# Substitutions in a nanobody against the ribonuclease P protein

The target is the protein component of ribonuclease P from Hyphomicrobiales.

Target sequence: MERLLRRRDFLSAAKGRFVPQAGVLLQGRDRADDAPPRVGFTCTKKLGNAVARNRIRRRIKEAARLVMADVARPGFDYVLIGREASKTRAFEALKKDIISAVSKLHATPGVGDTRTKR

Starting nanobody, numbered sequentially along the chain: QVQLVESGGGPVEAGGSLRLSCAASGRTFSINLMAWFRQAPGKEREFLSVLFPDFDFPSIADSVKGRFTMSRDPAKITVYLQMNGLKPEDTAVYYCAAGRYDDGVISNIESDFSDWGQGTQVTVSS

Backbone model:
């Protein structure tokens, strides 16, 4: 799983679709290519000091490392955004949140399948 | 049901600024997603910005990026749209919208939002 690292790519993903979960917020964007999926991680300054934010990011990164290969699709950029609950949510629940968010993103045909060409 | 009241619209000269407000009241526990849309005469409603109440990360439409900023009062269920560098093409009715995001995929379209304000007119003269 490749990493999404450039600010421009994070800004592009922010224009995609949103799937909130209790322990993480997912943004997903269709790049319209066949390149491998990419995943980025971010955490707002509101969630605490640098130590707290680094812990939240590490927990989300580790959960994603274990589950994203099962649910990610080629041609997509994903951003996983830490939330307050990310800090204390059980690690297994965090993994389920990620699986559920990505699965909902791809399995919601009424919302995702009627993509406009504007 | 949630009542949304927009304010702060009006006439403004090109290059000017306005700050719109939207206050939510009623059954506000039923919403956790607020957004701004606008509708120019003869056009479809256009998404402008969305902000989750528990985050400070607004999503801003490309058409107004760098000129418009969405924010929230942390003490209230009130959102703002700061509009700078206004142009005649920004003339529209501006709508506040509210919805709930814990049950689906948010694509920044009208159907994502269950409650709408009556709108506030912004008129930009050249």
């Amino acid at each position: 799983m490749e990493r999404l690292l450039r600010r421009r790519d994070f800004l592009s993903a922010a224009k995609g679709r949103f799937v909130p979960q209790a322990g993480v917020l997912l943004q997903g964007r269709d790049r319209a290519d066949d390149a491998p999926p990419r995943v980025g991680f971010t955490c707002t300054k509101k969630l605490g000091n640098a130590v707290a934010r680094n812990r939240i990011r590490r927990r989300i990164k580790e959960a994603a490392r274990l589950v994203m290969a099962d649910v990610a699709r080629p041609g997509f950029d994903y951003v996983l955004i830490g939330r307050e609950a990310s800090k204390t949510r059980a690690f297994e629940a965090l993994k389920k949140d990620i699986i559920s968010a990505v699965s909902k993103l791809h399995a919601t045909p009424g919302v995702g399948d009627t993509r406009t060409k504007r | 049901q949630v009542q949304l009241v927009e304010s702060g619209g009006g006439p403004v000269e090109a290059g000017g600024s306005l700050r719109l407000s939207c206050a939510a009241s009623g059954r506000t526990f039923s919403i956790n997603l607020m957004a701004w849309f606008r509708q120019a005469p003869g056009k479809e409603r256009e998404f402008l910005s969305v902000l989750f109440p528990d985050f400070d990360f607004p999503s801003i439409a490309d058409s107004v990026k760098g000129r418009f900023t969405m924010s929230r009062d942390p003490a209230k269920i009130t959102v703002y749209l700061q509009m700078n560098g206004l142009k005649p093409e920004d003339t529209a009715v501006y709508y506040c919208a509210a919805g709930r995001y814990d049950d689906g995929v948010i694509s920044n379209i009208e159907s994502d939002f269950s409650d709408w304000g009556q709108g506030t007119q912004v008129t930009v003269s050249s």

All structures and binding outcomes here are computed predictions, and none comes from an experiment.

## Step 1: S59K and S107T

S59K in CDR2 and S107T in CDR3 give a predicted loss. One adds a positive charge and the other a methyl group, but neither the variant nor its parent is placed reliably on the target, so contacts offer no explanation. The starting design remains the incumbent, the best so far.

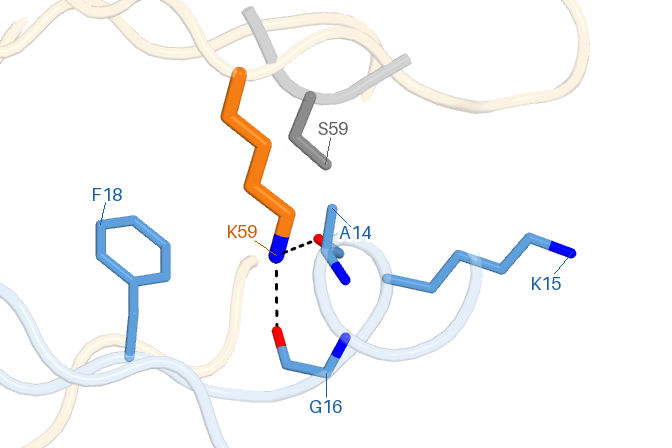
S59K, with the old side chain gray, the new one orange, and target Ala14, Lys15, Gly16 and Phe18 blue. These views use one predicted model apiece and draw its polar contacts as dashes; the discussion ignores those that don't recur across predictions.

## Step 2: D56L and F57V

With D56L and F57V, predicted affinity is lower. CDR2 gives up a carboxylate and an aromatic ring for two aliphatic side chains. The binding geometry is still uncertain, and neither substitution is kept.

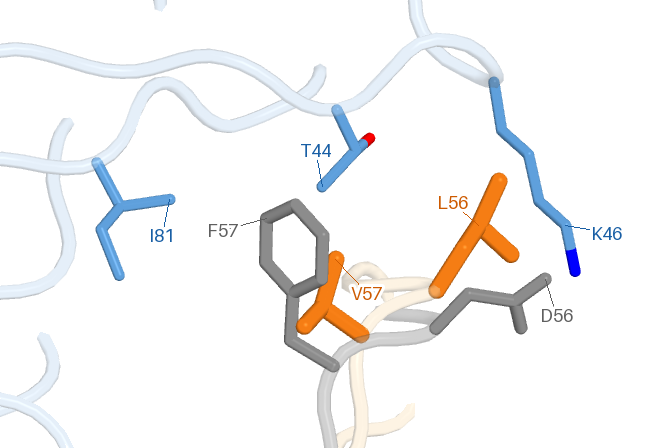
D56L and F57V with target Thr44, Lys46 and Ile81.

## Step 3: F55N and N108L

F55N and N108L produce a predicted gain. A well-defined complex emerges, in which Asn55 of CDR2 rests against target Ile81 and Leu108 of CDR3 against target Phe18. Leucine plausibly suits that aromatic surface better than polar asparagine, although the credit cannot be divided between the substitutions. This design becomes the incumbent.

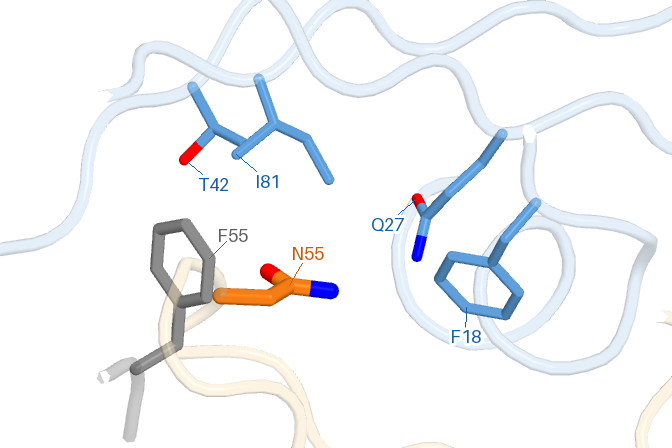
F55N, with the old binder laid onto the new pose, beside target Phe18, Gln27, Thr42 and Ile81.

## Step 4: D103N and I109T

The CDR3 pair D103N and I109T scores below the incumbent and is dropped. Beforehand, binder Asp103 only grazes target Pro20, and binder Ile109 has no lasting contact. These sparse interactions do not explain why the variant's placement becomes uncertain.

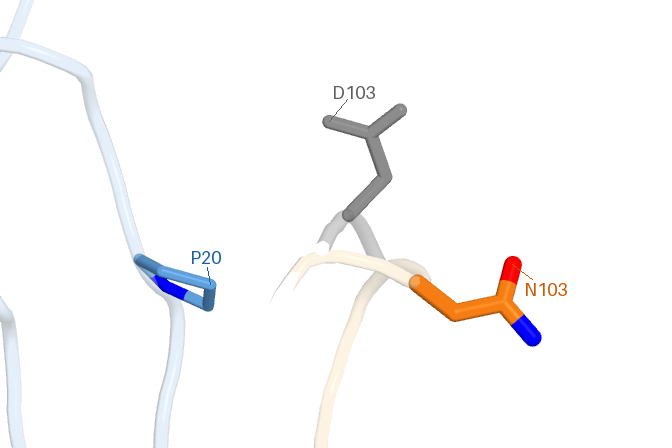
D103N beside target Pro20.

## Step 5: N32F, D103N and I109T

Combining N32F with D103N and I109T is predicted to be severely damaging. Binder Asn32 has no stable target contact, and the variant has no dependable pose. Only N32F separates this design from that of step 4, so the bulky ring seems to add harm, perhaps by disturbing CDR1. The incumbent stands.

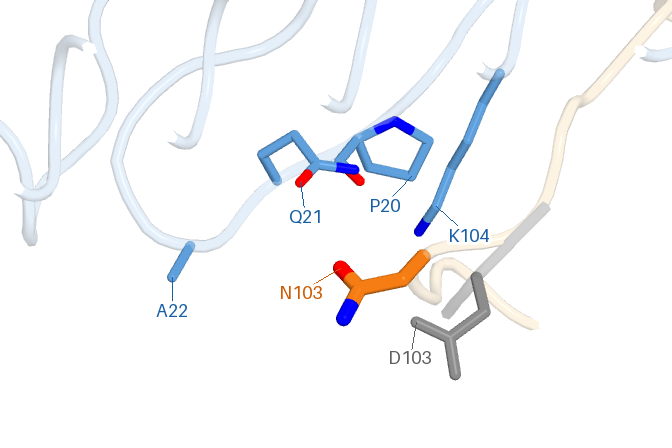
D103N with target Pro20, Gln21, Ala22 and Lys104.

## Step 6: D103N and S107D

D103N with S107D is predicted to be tolerated, scoring about level with the incumbent. Binder Ser107 lies against target Arg17, and aspartate turns this contact into a salt bridge, while binder residue 103 loses its glancing contact with target Pro20. The effects may cancel, or both may be small. Neither substitution is carried forward.

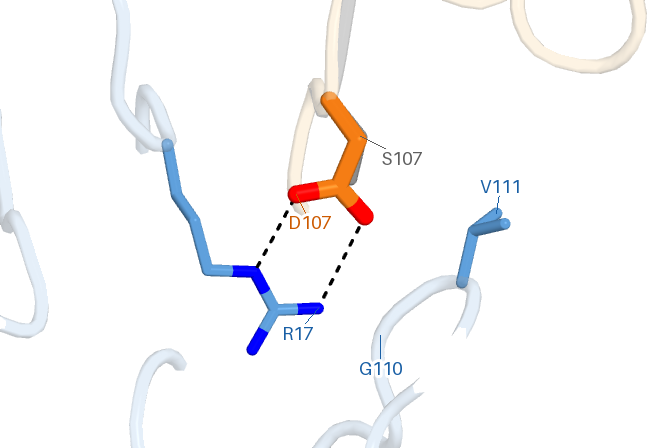
S107D with target Arg17, Gly110 and Val111.

## Step 7: I106L and S107D

Predicted affinity is lower when I106L accompanies S107D. In the incumbent, Ile106 forms a main-chain hydrogen bond with the backbone of target Phe18, next to the contact between binder Ser107 and target Arg17. The variant cannot be positioned reliably and is discarded. Since S107D appears in a tolerated pair in step 6, suspicion falls on leucine's different branching.

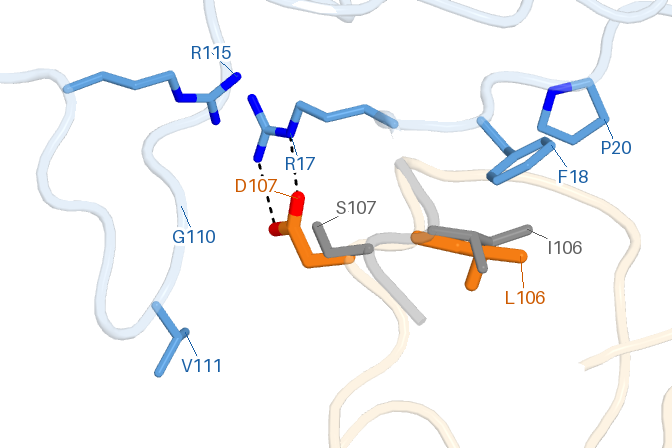
I106L and S107D with target Arg17, Phe18, Pro20 and Arg115.

## Step 8: F29S, I106L and S107D

F29S, I106L and S107D together give a predicted loss. Binder Phe29, in CDR1, has no persistent target contact, and replacing it with serine does not restore the defined complex lost in step 7. The incumbent is unchanged.

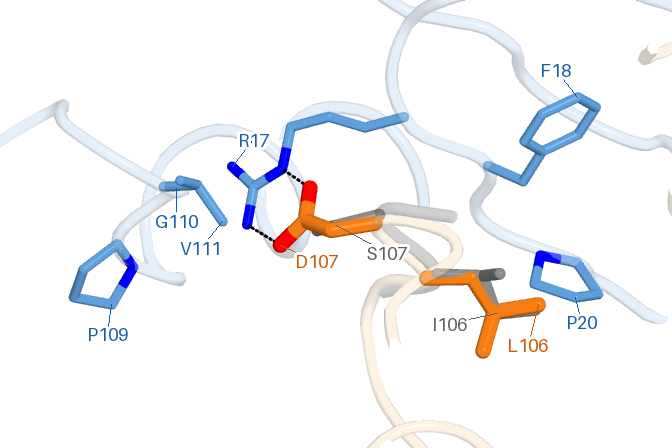
I106L and S107D with target Arg17, Phe18, Pro20 and Pro109.

## Step 9: P58A, Y101F and S107E

P58A, Y101F and S107E are predicted to be advantageous, and all enter the incumbent. Binder Glu107 keeps serine's packing against target Arg17 and adds a salt bridge, as suits a long acidic side chain. Binder Phe101 retains tyrosine's contact with target Pro20 but not Leu25. Binder Ala58 gives up proline's faint contacts with target Leu11 and Ala14.

The nanobody also shifts. Its Phe52 meets target Leu25, and its Pro53 and Asp54 make backbone hydrogen bonds to target Lys46. Meanwhile, binder Asn55 leaves target Ile81, and binder Asp56 leaves target Thr44. The gain may reflect the salt bridge, this rearrangement or both.

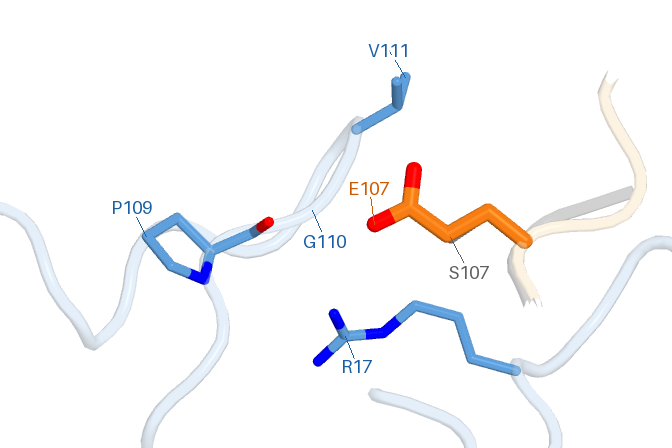
S107E with target Arg17, Pro109, Gly110 and Val111.

## Step 10: F101Y and D103N

A large predicted loss follows F101Y and D103N, so the incumbent stays. Its Phe101 packs against target Pro20, and its Asp103 now forms a salt bridge with target Lys104. The variant, whose placement is unresolved, restores the ring hydroxyl and removes that negative charge. Either could contribute.

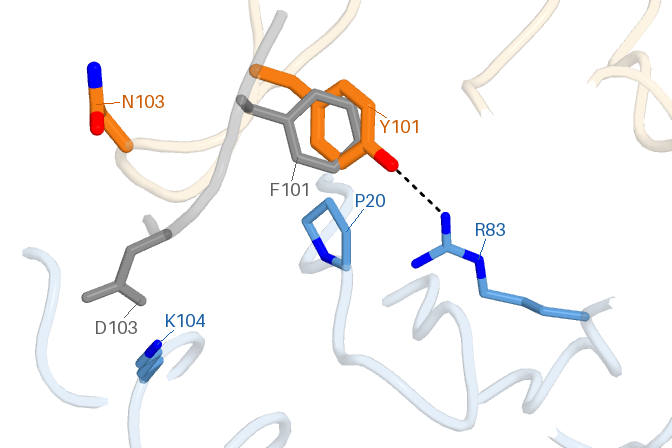
F101Y and D103N with target Pro20, Arg83 and Lys104.

## Step 11: R100G and F101Y

The design with R100G and F101Y scores far below the incumbent and is set aside. Binder Arg100 has no steady partner on the target, but glycine may loosen the loop that presents binder residue 101 to target Pro20. Without a trustworthy pose, this remains conjecture.

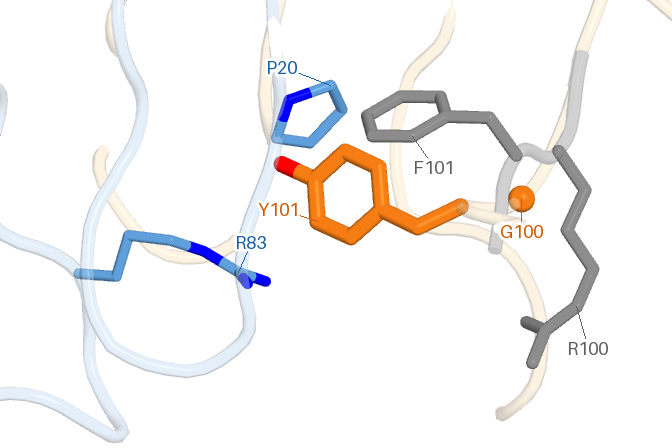
R100G and F101Y with target Pro20 and Arg83.

## Step 12: N55L and G104D

Predicted affinity is much lower with N55L and G104D. Binder Asn55 packs against target Leu47 and hydrogen-bonds to the backbone of target Gly82. Leucine's side chain cannot make that bond and lies against target Leu25 and Arg83 instead, although the backbone hydrogen bond to target Thr44 survives.

Binder residue 104 still only brushes target Phe18, Val19 and Pro20, while binder Asp103 trades its salt bridge with target Lys104 for a backbone hydrogen bond. Losing the asparagine amide is a plausible cause, though not an isolated one. Neither substitution is kept.

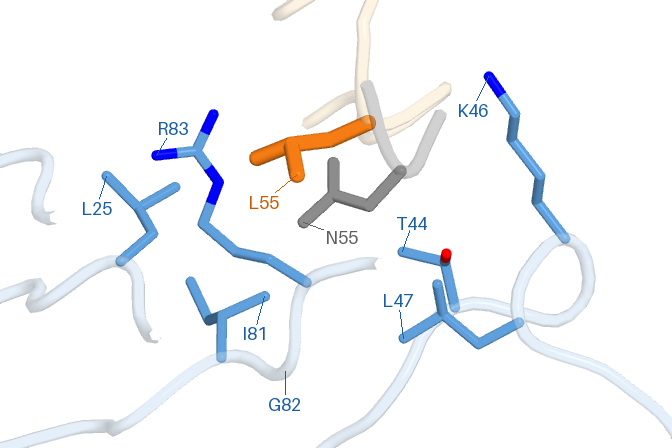
N55L with target Leu25, Thr44, Leu47, Gly82 and Arg83.

## Step 13: D102S and I109T

D102S and I109T bring a predicted gain and join the incumbent. Neither position touches the target steadily, before or after, so the effect may act through the shape or charge of CDR3. Binder Asp103 again exchanges its salt bridge with target Lys104 for a backbone hydrogen bond. That exchange accompanies both a loss and a gain, so it is unlikely to explain either alone.

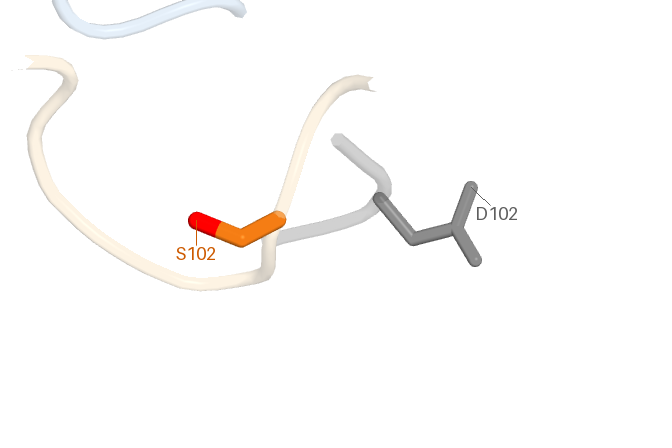
D102S, with the old binder laid onto the new pose and no target residue close enough to draw.

## Step 14: D103N, I106L and E107D

D103N, I106L and E107D are predicted to be highly damaging. The nanobody moves: its residue 103 loses target Lys104, and its residue 106 loses target Phe18 and Pro20. The shorter binder Asp107 no longer pairs with target Arg17 and merely skims target Gly112. Substitutions that each look conservative can together dislodge a loop, and these are rejected.

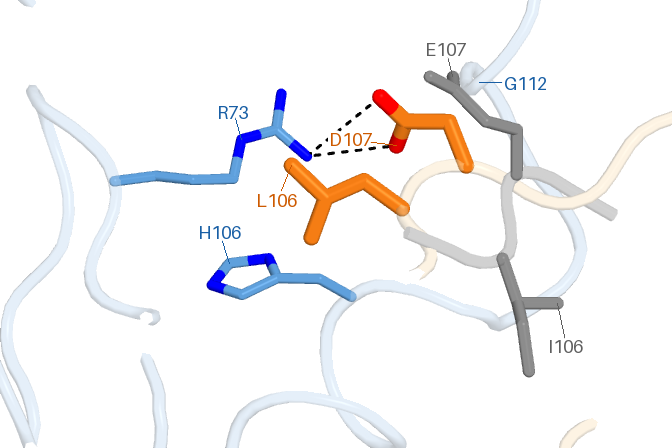
I106L and E107D, with the old binder laid onto the new pose, beside target Arg73, His106 and Gly112.

## Step 15: F52Q, S59R and I106M

F52Q, S59R and I106M cause a large predicted loss. The incumbent's Phe52 packs against target Phe18 and Leu25, its Ile106 against target Phe18 and Pro20, and its Ser59 lightly touches target Ala13, Phe18 and Gln27. A polar amide, a bulky cation and a flexible methionine may disrupt this largely hydrophobic cluster. The variant has no reliable placement and is not retained.

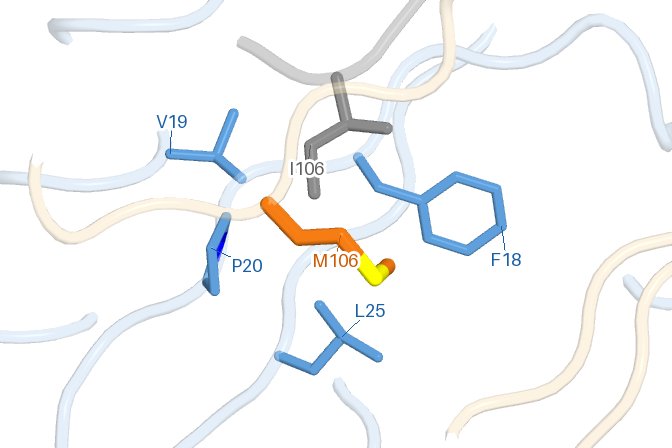
I106M, with the variant laid onto the earlier pose, beside target Phe18, Val19, Pro20 and Leu25.

## Step 16: F101Y and I106L

With F101Y and I106L, the design scores below the incumbent and is dropped. Binder Tyr101 still packs against target Pro20 but replaces packing against target Arg83 with a hydrogen bond. Binder Leu106 keeps isoleucine's contacts with target Phe18 and Pro20. The contacts change too little to explain the loss clearly, and an added hydrogen bond evidently does not guarantee higher predicted affinity.

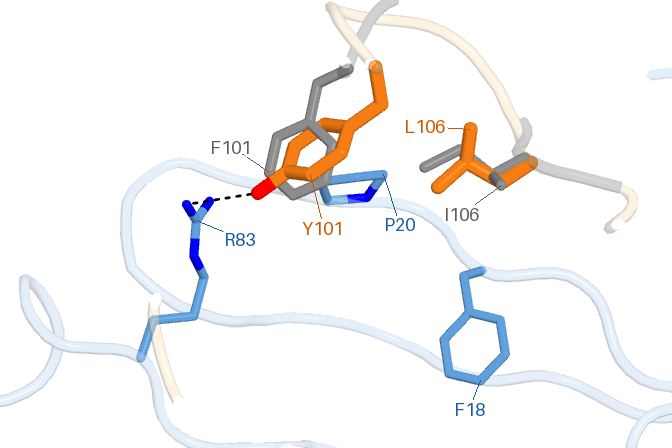
F101Y and I106L with target Phe18, Pro20 and Arg83.

## Step 17: F52Y and F101S

Predicted affinity is far lower after F52Y and F101S. Serine removes the binder ring that covers target Pro20 and Arg83, while tyrosine adds a hydroxyl to the ring facing nonpolar target Phe18 and Leu25. Either may spoil the packing, though the variant's geometry is too uncertain to tell. The incumbent is retained.

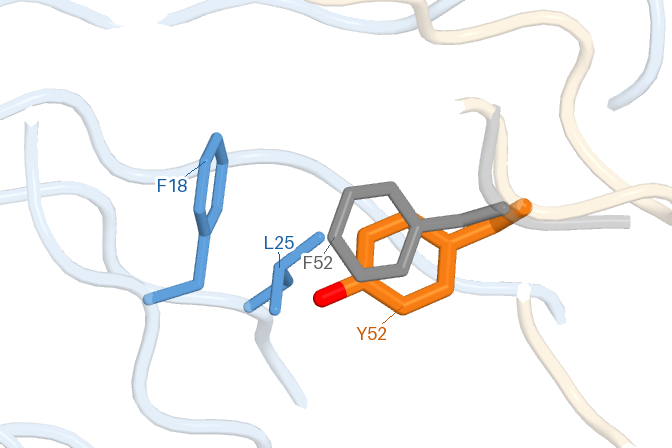
F52Y, with the variant laid onto the earlier pose, beside target Phe18 and Leu25.

## The combined substitutions

The best design comes from step 13. It carries F55N, P58A, Y101F, D102S, S107E, N108L and I109T, scores far above the start and has a confidently predicted interface.

Final sequence: QVQLVESGGGPVEAGGSLRLSCAASGRTFSINLMAWFRQAPGKEREFLSVLFPDNDFASIADSVKGRFTMSRDPAKITVYLQMNGLKPEDTAVYYCAAGRFSDGVIELTESDFSDWGQGTQVTVSS

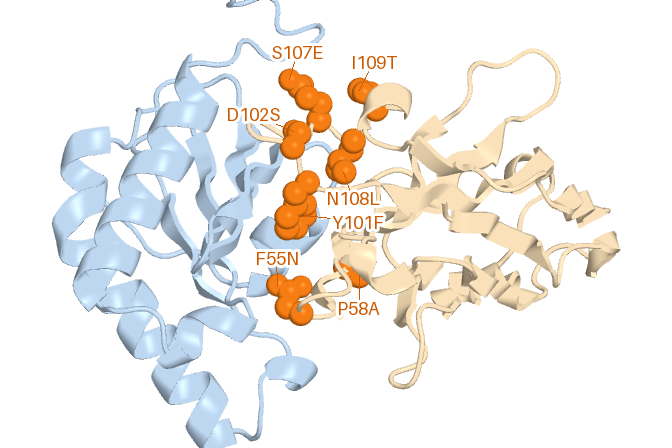
The final complex, with the target pale blue, the binder pale orange and side chains that differ from the start as orange spheres.

The predictions favor hydrophobic coverage of the target strand from Arg17 to Pro20. Binder Phe52, Phe57, Ile106 and Leu108 surround target Phe18, with Ile106 also pairing with its backbone. Binder Val105 meets target Arg17 and Val19, and binder Phe101 covers target Pro20 and Arg83.

Around this core, they favor acidic and hydrogen-bonding groups. Binder Glu107 pairs with target Arg17, and binder Asp54 with target Arg83. Binder Asn55 bonds to target Thr44 and Gly82, while backbone hydrogen bonds link binder Pro53 and Asp54 to target Lys46, and binder Asp103 to target Lys104.

They disfavor designs that make binder Phe52 or Phe101 more polar, put leucine at position 55, or replace Ile106, even with leucine. Because these substitutions all come in combinations, the preferences are firmer for the interface as a whole than for any single position.